# Nanobody mutants against a Canibacter divalent metal cation (Fe/Co/Zn/Cd) transporter

Target, possibly a single domain of the transporter: MTSTSPAGAQPSDNELLQQLEAELLQITNIDRVVRVTLFHIDGETLVVGAKVSLPAELEMRQVSAALTVAERRINRLLPAAKHIFVTPDVYFDDTLTASTSTIVTLSYD

Starting nanobody, numbered sequentially: QVQLQESGGGLVQAGGSLRLSCAASGSISRSSAMTWYRQAPGKQREWVATMYLPLLIRYASSVEGRFTLSRDNAKNTVYLQMNSLKPEDTAVYYCNLRDNSDDYWGQGTQVTVSS

Here is the predicted structure of the unmutated complex.
């Protein structure tokens, strides 16, 4: 497959991932979405991991507030998510780095 | 408070199609997920497919490409369209609604695929 999409991605997957990334970019102090990954585990559990970039100069309380808002925004879009983890990164001057967002299905079979 | 009623099972020849329905009565939370499982005699229950929301549907590898979930919001009903059925698909199919700590199950509907 020569597509830039992750293996197993569907058109609706891309639309959902784009909605999640757009929502995160509206949050004060989040300046880049490094990735959003949805894990579907055991056919029963949906887990969301997001890595976002923030300015290095922020105080810890500002980082904490942005990550808390991010978790709430993700939960609003994906109410069935059992766990949401948002991890910070610091902004690098790397304007060519594309998001690597994807949805991964993990099941016993 | 939520009751699930499955329908649409039956006997079909290999290569055929069936459409299962799972109708929910009562209030359904936005955090709910609708899942189909199946269980053949003497085997463990097997996950088939889950709809978390219309844009997020996942299938077991054994059925991907052949089965399709869809939803009719007006009727509060989820459908499992099963195409290209194989004898290995023979099982009782169960609808599940999971909402936080609550599980709701239907009674199951038999699907039998003859060769």
């Amino acid at each position: 497959m020569t597509s830039t999409s992750p293996a197993g991605a569907q058109p609706s997957d891309n639309e959902l991932l784009q909605q999640l990334e757009a929502e995160l970019l509206q949050i004060t102090n989040i300046d880049r979405v490094v990735r959003v990954t949805l894990f579907h585990i055991d056919g029963e559990t949906l887990v969301v991991g997001a890595k976002v970039s923030l300015p290095a100069e922020l105080e810890m309380r500002q980082v904490s507030a942005a990550l808390t808002v991010a978790e709430r925004r993700i939960n609003r879009l994906l109410p069935a998510a059992k766990h949401i983890f948002v991890t910070p990164d610091v902004y690098f001057d790397d304007t060519l780095t594309a998001s690597t967002s994807t949805i991964v299905t993990l099941s016993y079979d | 408070q939520v009751q699930l009623q499955e329908s649409g099972g039956g006997l079909v020849q290999a290569g055929g199609s069936l459409r299962l329905s799972c109708a929910a009565s009562g209030s359904i939370s936005r955090s709910s997920a609708m899942t189909w499982y199946r269980q053949a005699p003497g085997k463990q229950r097997e996950w088939v497919a889950t709809m978390y929301l219309p844009l997020l549907i996942r299938y077991a590898s054994s059925v991907e490409g052949r089965f399709t979930l869809s939803r009719d919001n007006a009727k509060n009903t989820v459908y499992l369209q099963m195409n290209s059925l194989k004898p290995e698909d023979t099982a009782v199919y169960y609808c599940n609604l999971r909402d936080n700590s609550d599980d709701y199950w239907g009674q199951g509907t038999q699907v039998t695929v003859s060769s």

All structures and binding outcomes here come from prediction, and none is measured.

## 1. p.Arg30Trp

With p.Arg30Trp in CDR1, predicted affinity is lower than for the starting nanobody, which remains the parent sequence. Arg30 hydrogen-bonds to the backbone of target Arg76 and rests against Pro79. The mutant cannot be placed reliably, perhaps because a rigid indole cannot reproduce arginine's reach.

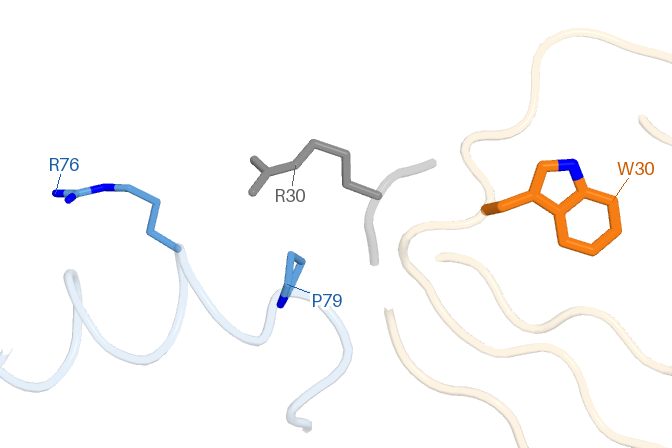
p.Arg30Trp overlaid on the parent's pose near target Arg76 and Pro79, with the old side chain gray, the new one orange and target residues blue. Only one of the repeated predictions is pictured each time, with dashes for its possible hydrogen bonds; the discussion ignores those that don't recur across predictions.

## 2. p.Ser31Trp + p.Tyr52Trp

The calculation disfavors p.Ser31Trp + p.Tyr52Trp. In the parent sequence, Ser31 touches target Pro79, while CDR2's Tyr52 hydrogen-bonds to target His40 and lies against His40, Leu46 and Ala80. The mutant's position is uncertain, and either tryptophan might crowd the site.

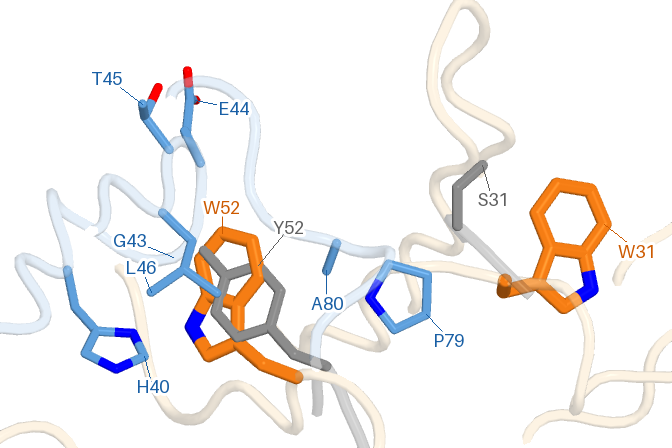
p.Ser31Trp + p.Tyr52Trp with target His40, Leu46, Pro79 and Ala80.

## 3. p.Ser32Gly + p.Arg58Met

The p.Ser32Gly + p.Arg58Met mutant is predicted to bind more weakly. Ser32 only grazes target Ala80, whereas CDR2's Arg58 forms a salt bridge with target Asp13 and contacts His40 and Ile103. No dependable pose emerges. Losing the charge is a plausible cause, but glycine could also loosen CDR1.

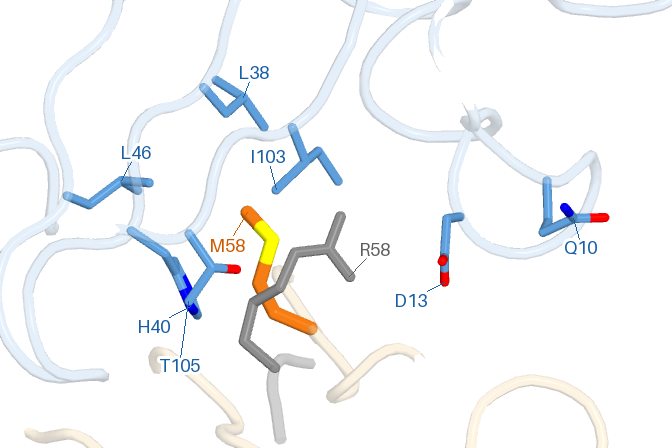
p.Arg58Met with target Asp13, His40 and Ile103.

## 4. p.Arg30Val

The modelled interface deteriorates with p.Arg30Val, and the docking is uncertain. Valine's short, nonpolar side chain cannot offer a hydrogen bond to the backbone of target Arg76, a shortcoming it may share in practice with the rigid tryptophan.

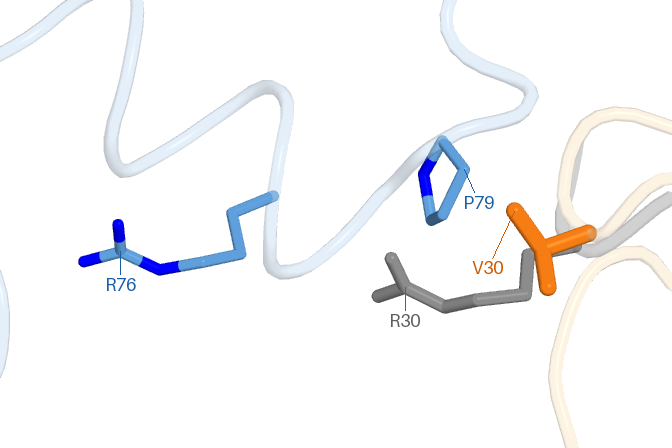
p.Arg30Val with target Arg76 and Pro79.

## 5. p.Tyr52Glu

Predicted affinity is lower with p.Tyr52Glu. The mutation trades the ring lying against target His40, Leu46 and Ala80 for a carboxylate. No trustworthy pose results, possibly because covering this partly hydrophobic patch with a charge is costly.

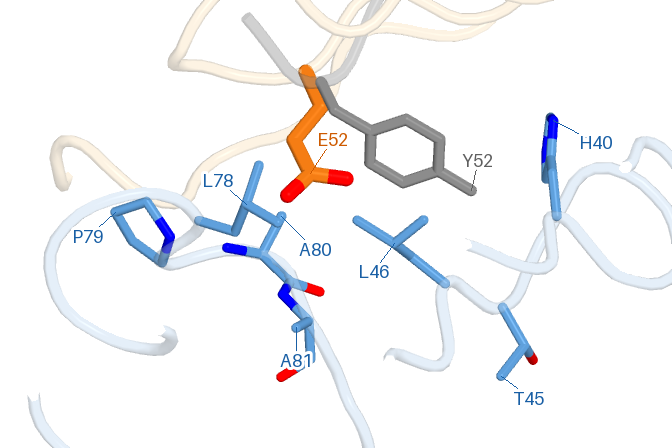
p.Tyr52Glu overlaid on the parent's pose near target His40, Leu46 and Ala80.

## 6. p.Arg58Asp

p.Arg58Asp is disfavored by the calculation, which finds no convincing placement. An acid replaces the salt-bridge partner of target Asp13 and would probably repel it. Aspartate is also likely too short to cover target His40 and Ile103.

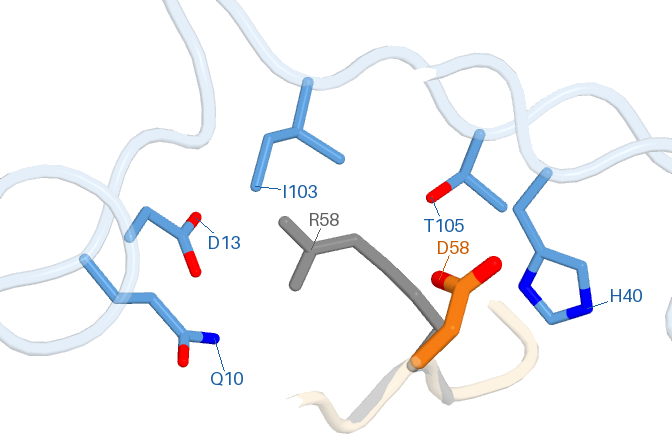
p.Arg58Asp overlaid on the parent's pose near target Asp13, His40 and Ile103.

## 7. p.Tyr52Ile

With p.Tyr52Ile, the nanobody is predicted to bind more weakly. Isoleucine lacks both the flat ring and the hydroxyl that suit tyrosine to target His40. The pose is unresolved, suggesting that hydrophobicity alone is not enough here.

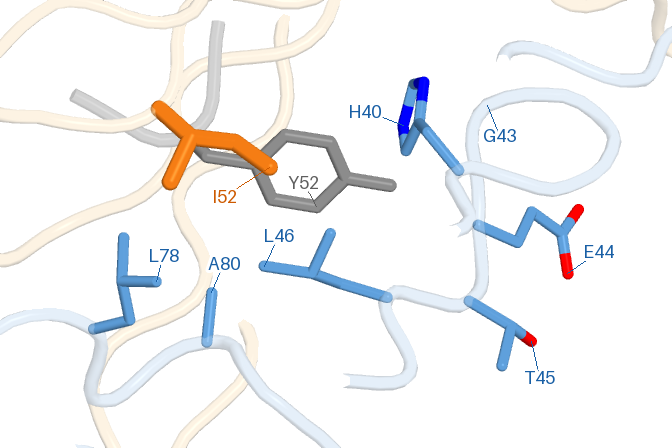
p.Tyr52Ile with target His40, Leu46 and Ala80.

## 8. p.Thr35Ile

The modelled interface improves with p.Thr35Ile in CDR1, and this mutant becomes the parent sequence. Thr35 hardly reaches target Gly43, whereas the larger Ile35 settles against target Glu44. Binder Arg98 gains a salt bridge with Glu44 and binder Tyr52 a hydrogen bond to the target's Thr45 backbone, although framework Trp47 leaves target Thr105 and Ser107. Isoleucine may steady the glutamate's aliphatic stem while leaving its charge free to pair.

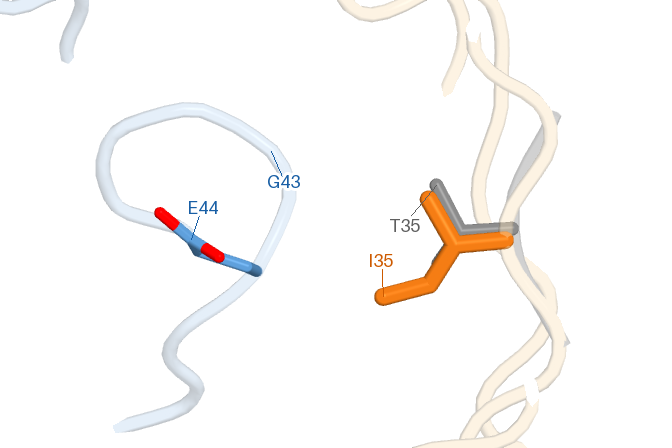
p.Thr35Ile with target Gly43 and Glu44.

## 9. p.Leu56Tyr + p.Arg58Met

Predicted affinity for p.Leu56Tyr + p.Arg58Met is lower than for the new parent sequence. CDR2's Leu56 occupies a hydrophobic patch formed by target Leu16, Leu38, Leu46 and Ile103. The mutant enlarges this residue and removes Arg58's charge opposite target Asp13. Its placement is unreliable, and either mutation could contribute.

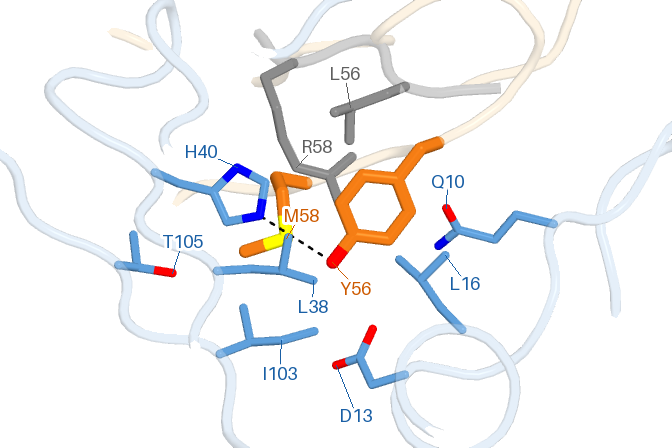
p.Leu56Tyr + p.Arg58Met with target Asp13, Leu16, Leu38 and Ile103.

## 10. p.Leu56Tyr

Alone, p.Leu56Tyr is strongly disfavored by the calculation. The pose is lost even with Arg58 retained, so a long, polar-tipped ring probably fits poorly among the target's leucines. The contacts do not explain why the double mutant suffers less.

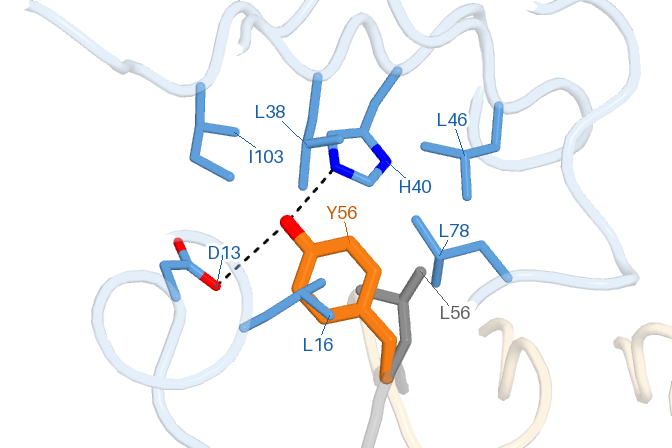
p.Leu56Tyr with target Leu16, Leu38, Leu46 and Ile103.

## 11. p.Arg98Tyr

The CDR3 mutant p.Arg98Tyr is predicted to bind far more weakly. Arg98 lies along target Glu44 and pairs with its charge, which neutral tyrosine cannot do. The mutant has no settled pose, consistent with that salt bridge being an anchor.

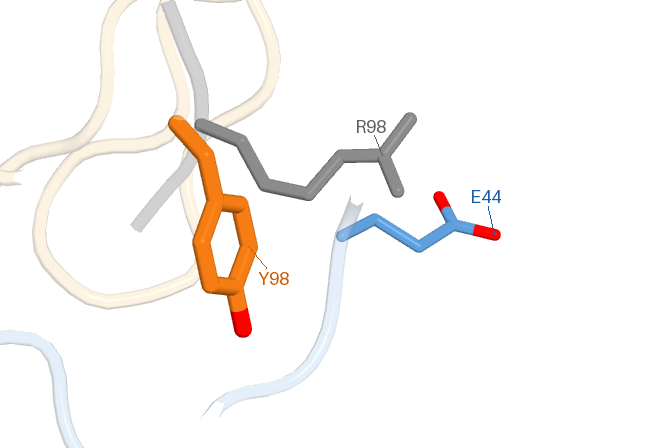
p.Arg98Tyr overlaid on the parent's pose near target Glu44.

## 12. p.Ser31Gln

With p.Ser31Gln, the modelled interface deteriorates. Glutamine touches target Pro79 as serine does, but binder Arg30 loses Pro79, Tyr52 loses its hydrogen bond to the target's Thr45 backbone, and Leu55 leaves target Glu15. The longer side chain may nudge the loops out of position.

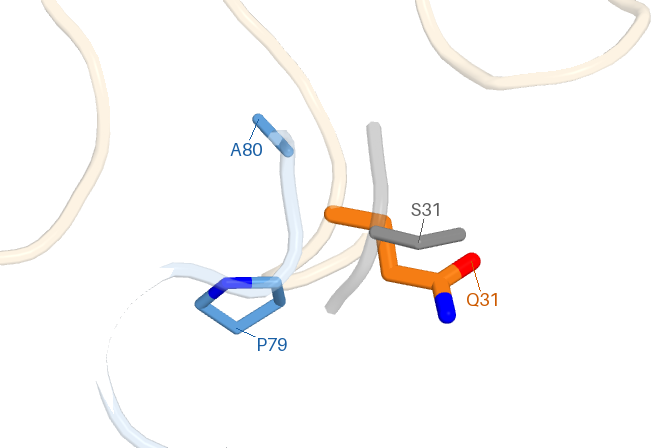
p.Ser31Gln with target Pro79 and Ala80.

## 13. p.Tyr52His

Predicted affinity is much lower with p.Tyr52His, and no clear pose remains. Histidine is aromatic and polar, but probably too short to hydrogen-bond to both target His40 and the Thr45 backbone. Together with the earlier replacements, this points to a need for tyrosine's particular shape and hydroxyl.

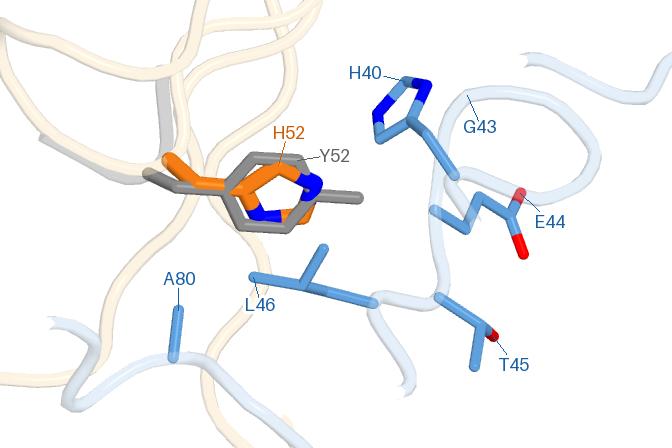
p.Tyr52His with target His40, Thr45 and Leu46.

## 14. p.Met34Trp + p.Leu53Val

The calculation favors p.Met34Trp + p.Leu53Val, and both mutations enter the parent sequence. CDR1 position 34 makes no lasting target contact before or after. In CDR2, Leu53 rests on target Leu78, whereas Val53 only brushes Leu77, Leu78 and Pro79. Binder Tyr52 gains contact with target Glu44 and Thr45, while Ser31 leaves target Pro79. The loops may be reseating, but neither mutation can be credited alone.

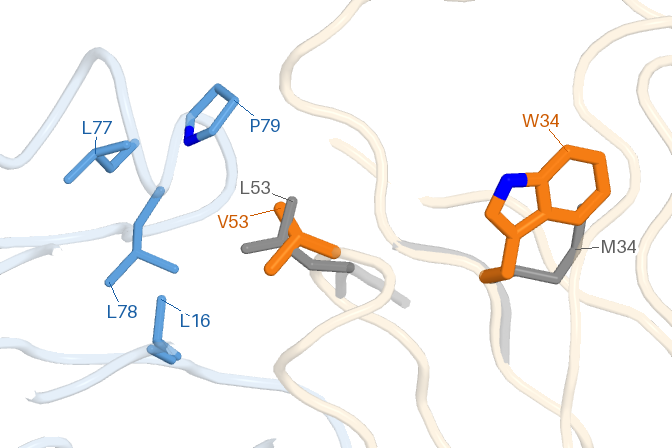
p.Met34Trp + p.Leu53Val with target Leu77, Leu78 and Pro79.

## 15. p.Arg30Pro

The p.Arg30Pro mutant is predicted to bind more weakly. Proline keeps the contact with target Pro79, and binder Val53 closes on target Leu78, but the hydrogen bond to the target's Arg76 backbone disappears. As with tryptophan and valine, losing arginine's long polar reach may be the cost.

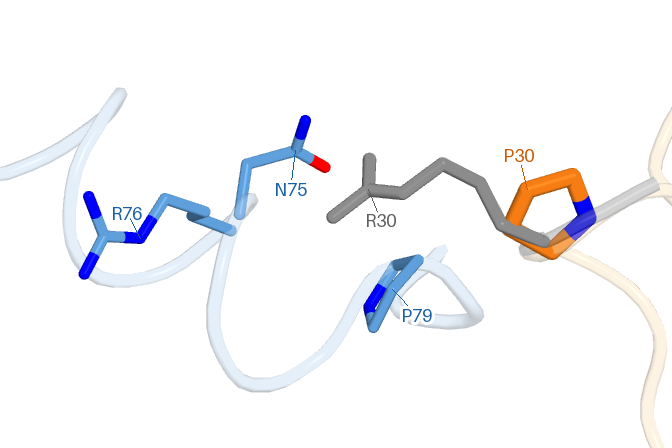
p.Arg30Pro with target Arg76 and Pro79.

## 16. p.Leu55Val + p.Leu56Gly

The modelled interface deteriorates sharply with p.Leu55Val + p.Leu56Gly. Leu55 lies against the target helix at Ser12, Glu15 and Leu16, beside Leu56 in its hydrophobic patch. Shrinking both presumably removes much nonpolar contact. No credible pose survives, and their effects cannot be separated.

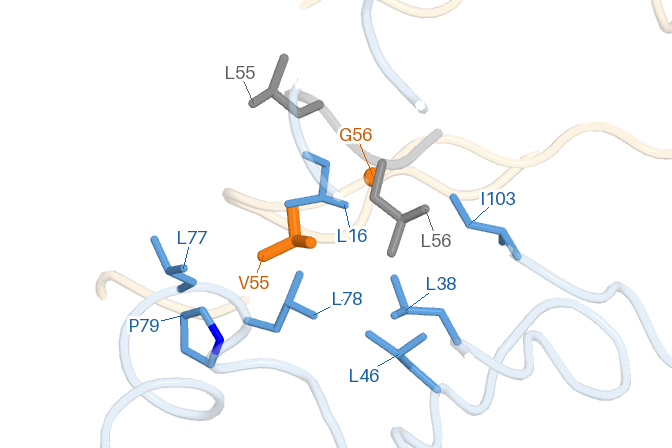
p.Leu55Val + p.Leu56Gly overlaid on the parent's pose near target Leu16, Leu38, Leu46 and Ile103.

## 17. p.Leu56Asp

p.Leu56Asp is heavily disfavored by the calculation and cannot be placed reliably. Aspartate resembles leucine in shape but would bury a charge among target Leu16, Leu38, Leu46 and Ile103. Considered with tyrosine and glycine, it suggests that both size and nonpolar character matter here.

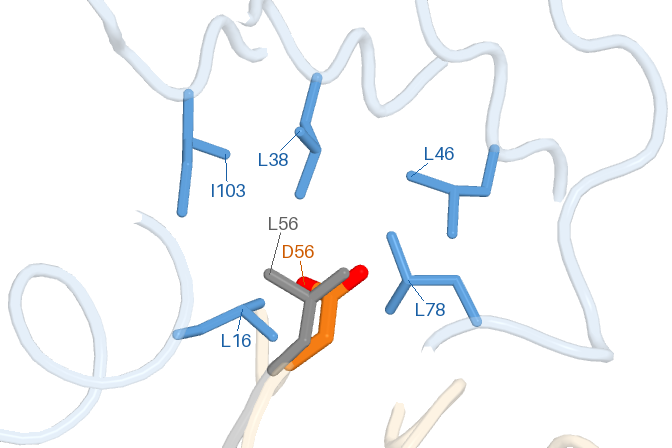
p.Leu56Asp with target Leu16, Leu38, Leu46 and Ile103.

## 18. p.Ala33Phe

With p.Ala33Phe in CDR1, predicted affinity is higher, and the mutation is kept. Ala33 makes no persistent target contact, whereas Phe33 reaches target Glu44 and Ala80, and binder Val53 settles on target Leu78. Binder Arg30 and Trp47 lose their hydrogen bonds to the target's Arg76 and Gly43 backbones, respectively, and Tyr52 leaves Glu44. Filling the gap with a ring apparently outweighs these losses.

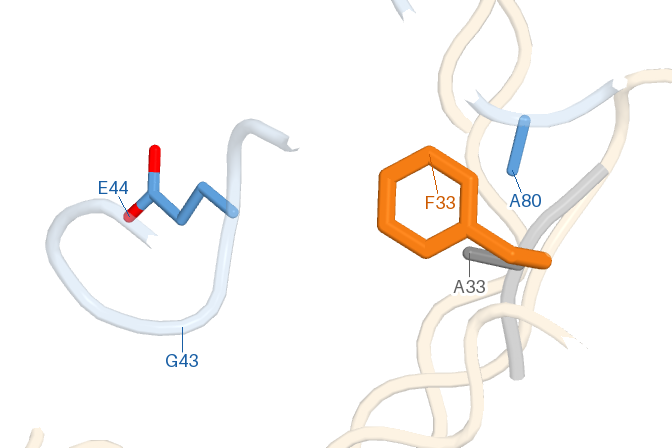
p.Ala33Phe with target Gly43, Glu44 and Ala80.

## What the predictions favor

The best design carries p.Ala33Phe + p.Met34Trp + p.Thr35Ile + p.Leu53Val. It is predicted to bind far more tightly than the starting nanobody, with moderate confidence in the modelled interface.

Final sequence: QVQLQESGGGLVQAGGSLRLSCAASGSISRSSFWIWYRQAPGKQREWVATMYVPLLIRYASSVEGRFTLSRDNAKNTVYLQMNSLKPEDTAVYYCNLRDNSDDYWGQGTQVTVSS

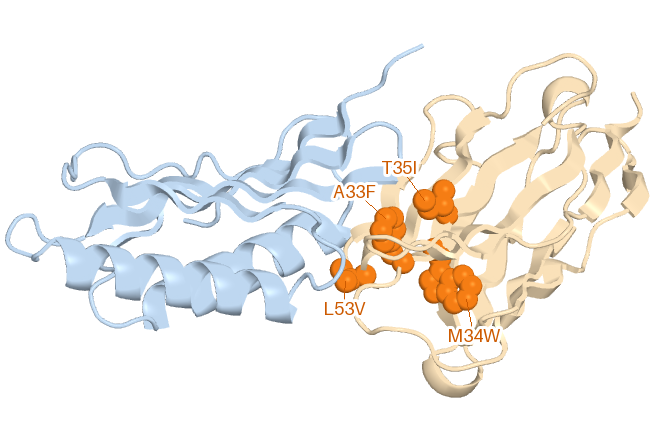
The final complex, with the target pale blue, the binder pale orange and side chains that differ from the start as orange spheres.

The predictions favor surrounding target Glu44 with nonpolar bulk from binder Phe33 and Ile35, a positive charge from Arg98 and a hydrogen bond from framework Tyr37. In CDR2, they favor tyrosine at 52 for target His40 and the Thr45 backbone, leucine at 56 for the hydrophobic patch, and arginine at 58 opposite target Asp13. Binder Leu55 covers the neighboring target helix, while Trp47 and Thr50 hold the turn around target Gly43.

Binder Arg30 and a small residue at 31 are favored over the replacements tried, although the final model lacks Arg30's hydrogen bond. The calculations argue against acids at 52, 56 or 58, against removing the charges facing target Asp13 and Glu44, and against resizing Tyr52 or Leu56. Added bulk is favored at 33 and 35, where small side chains leave the target within reach but largely untouched.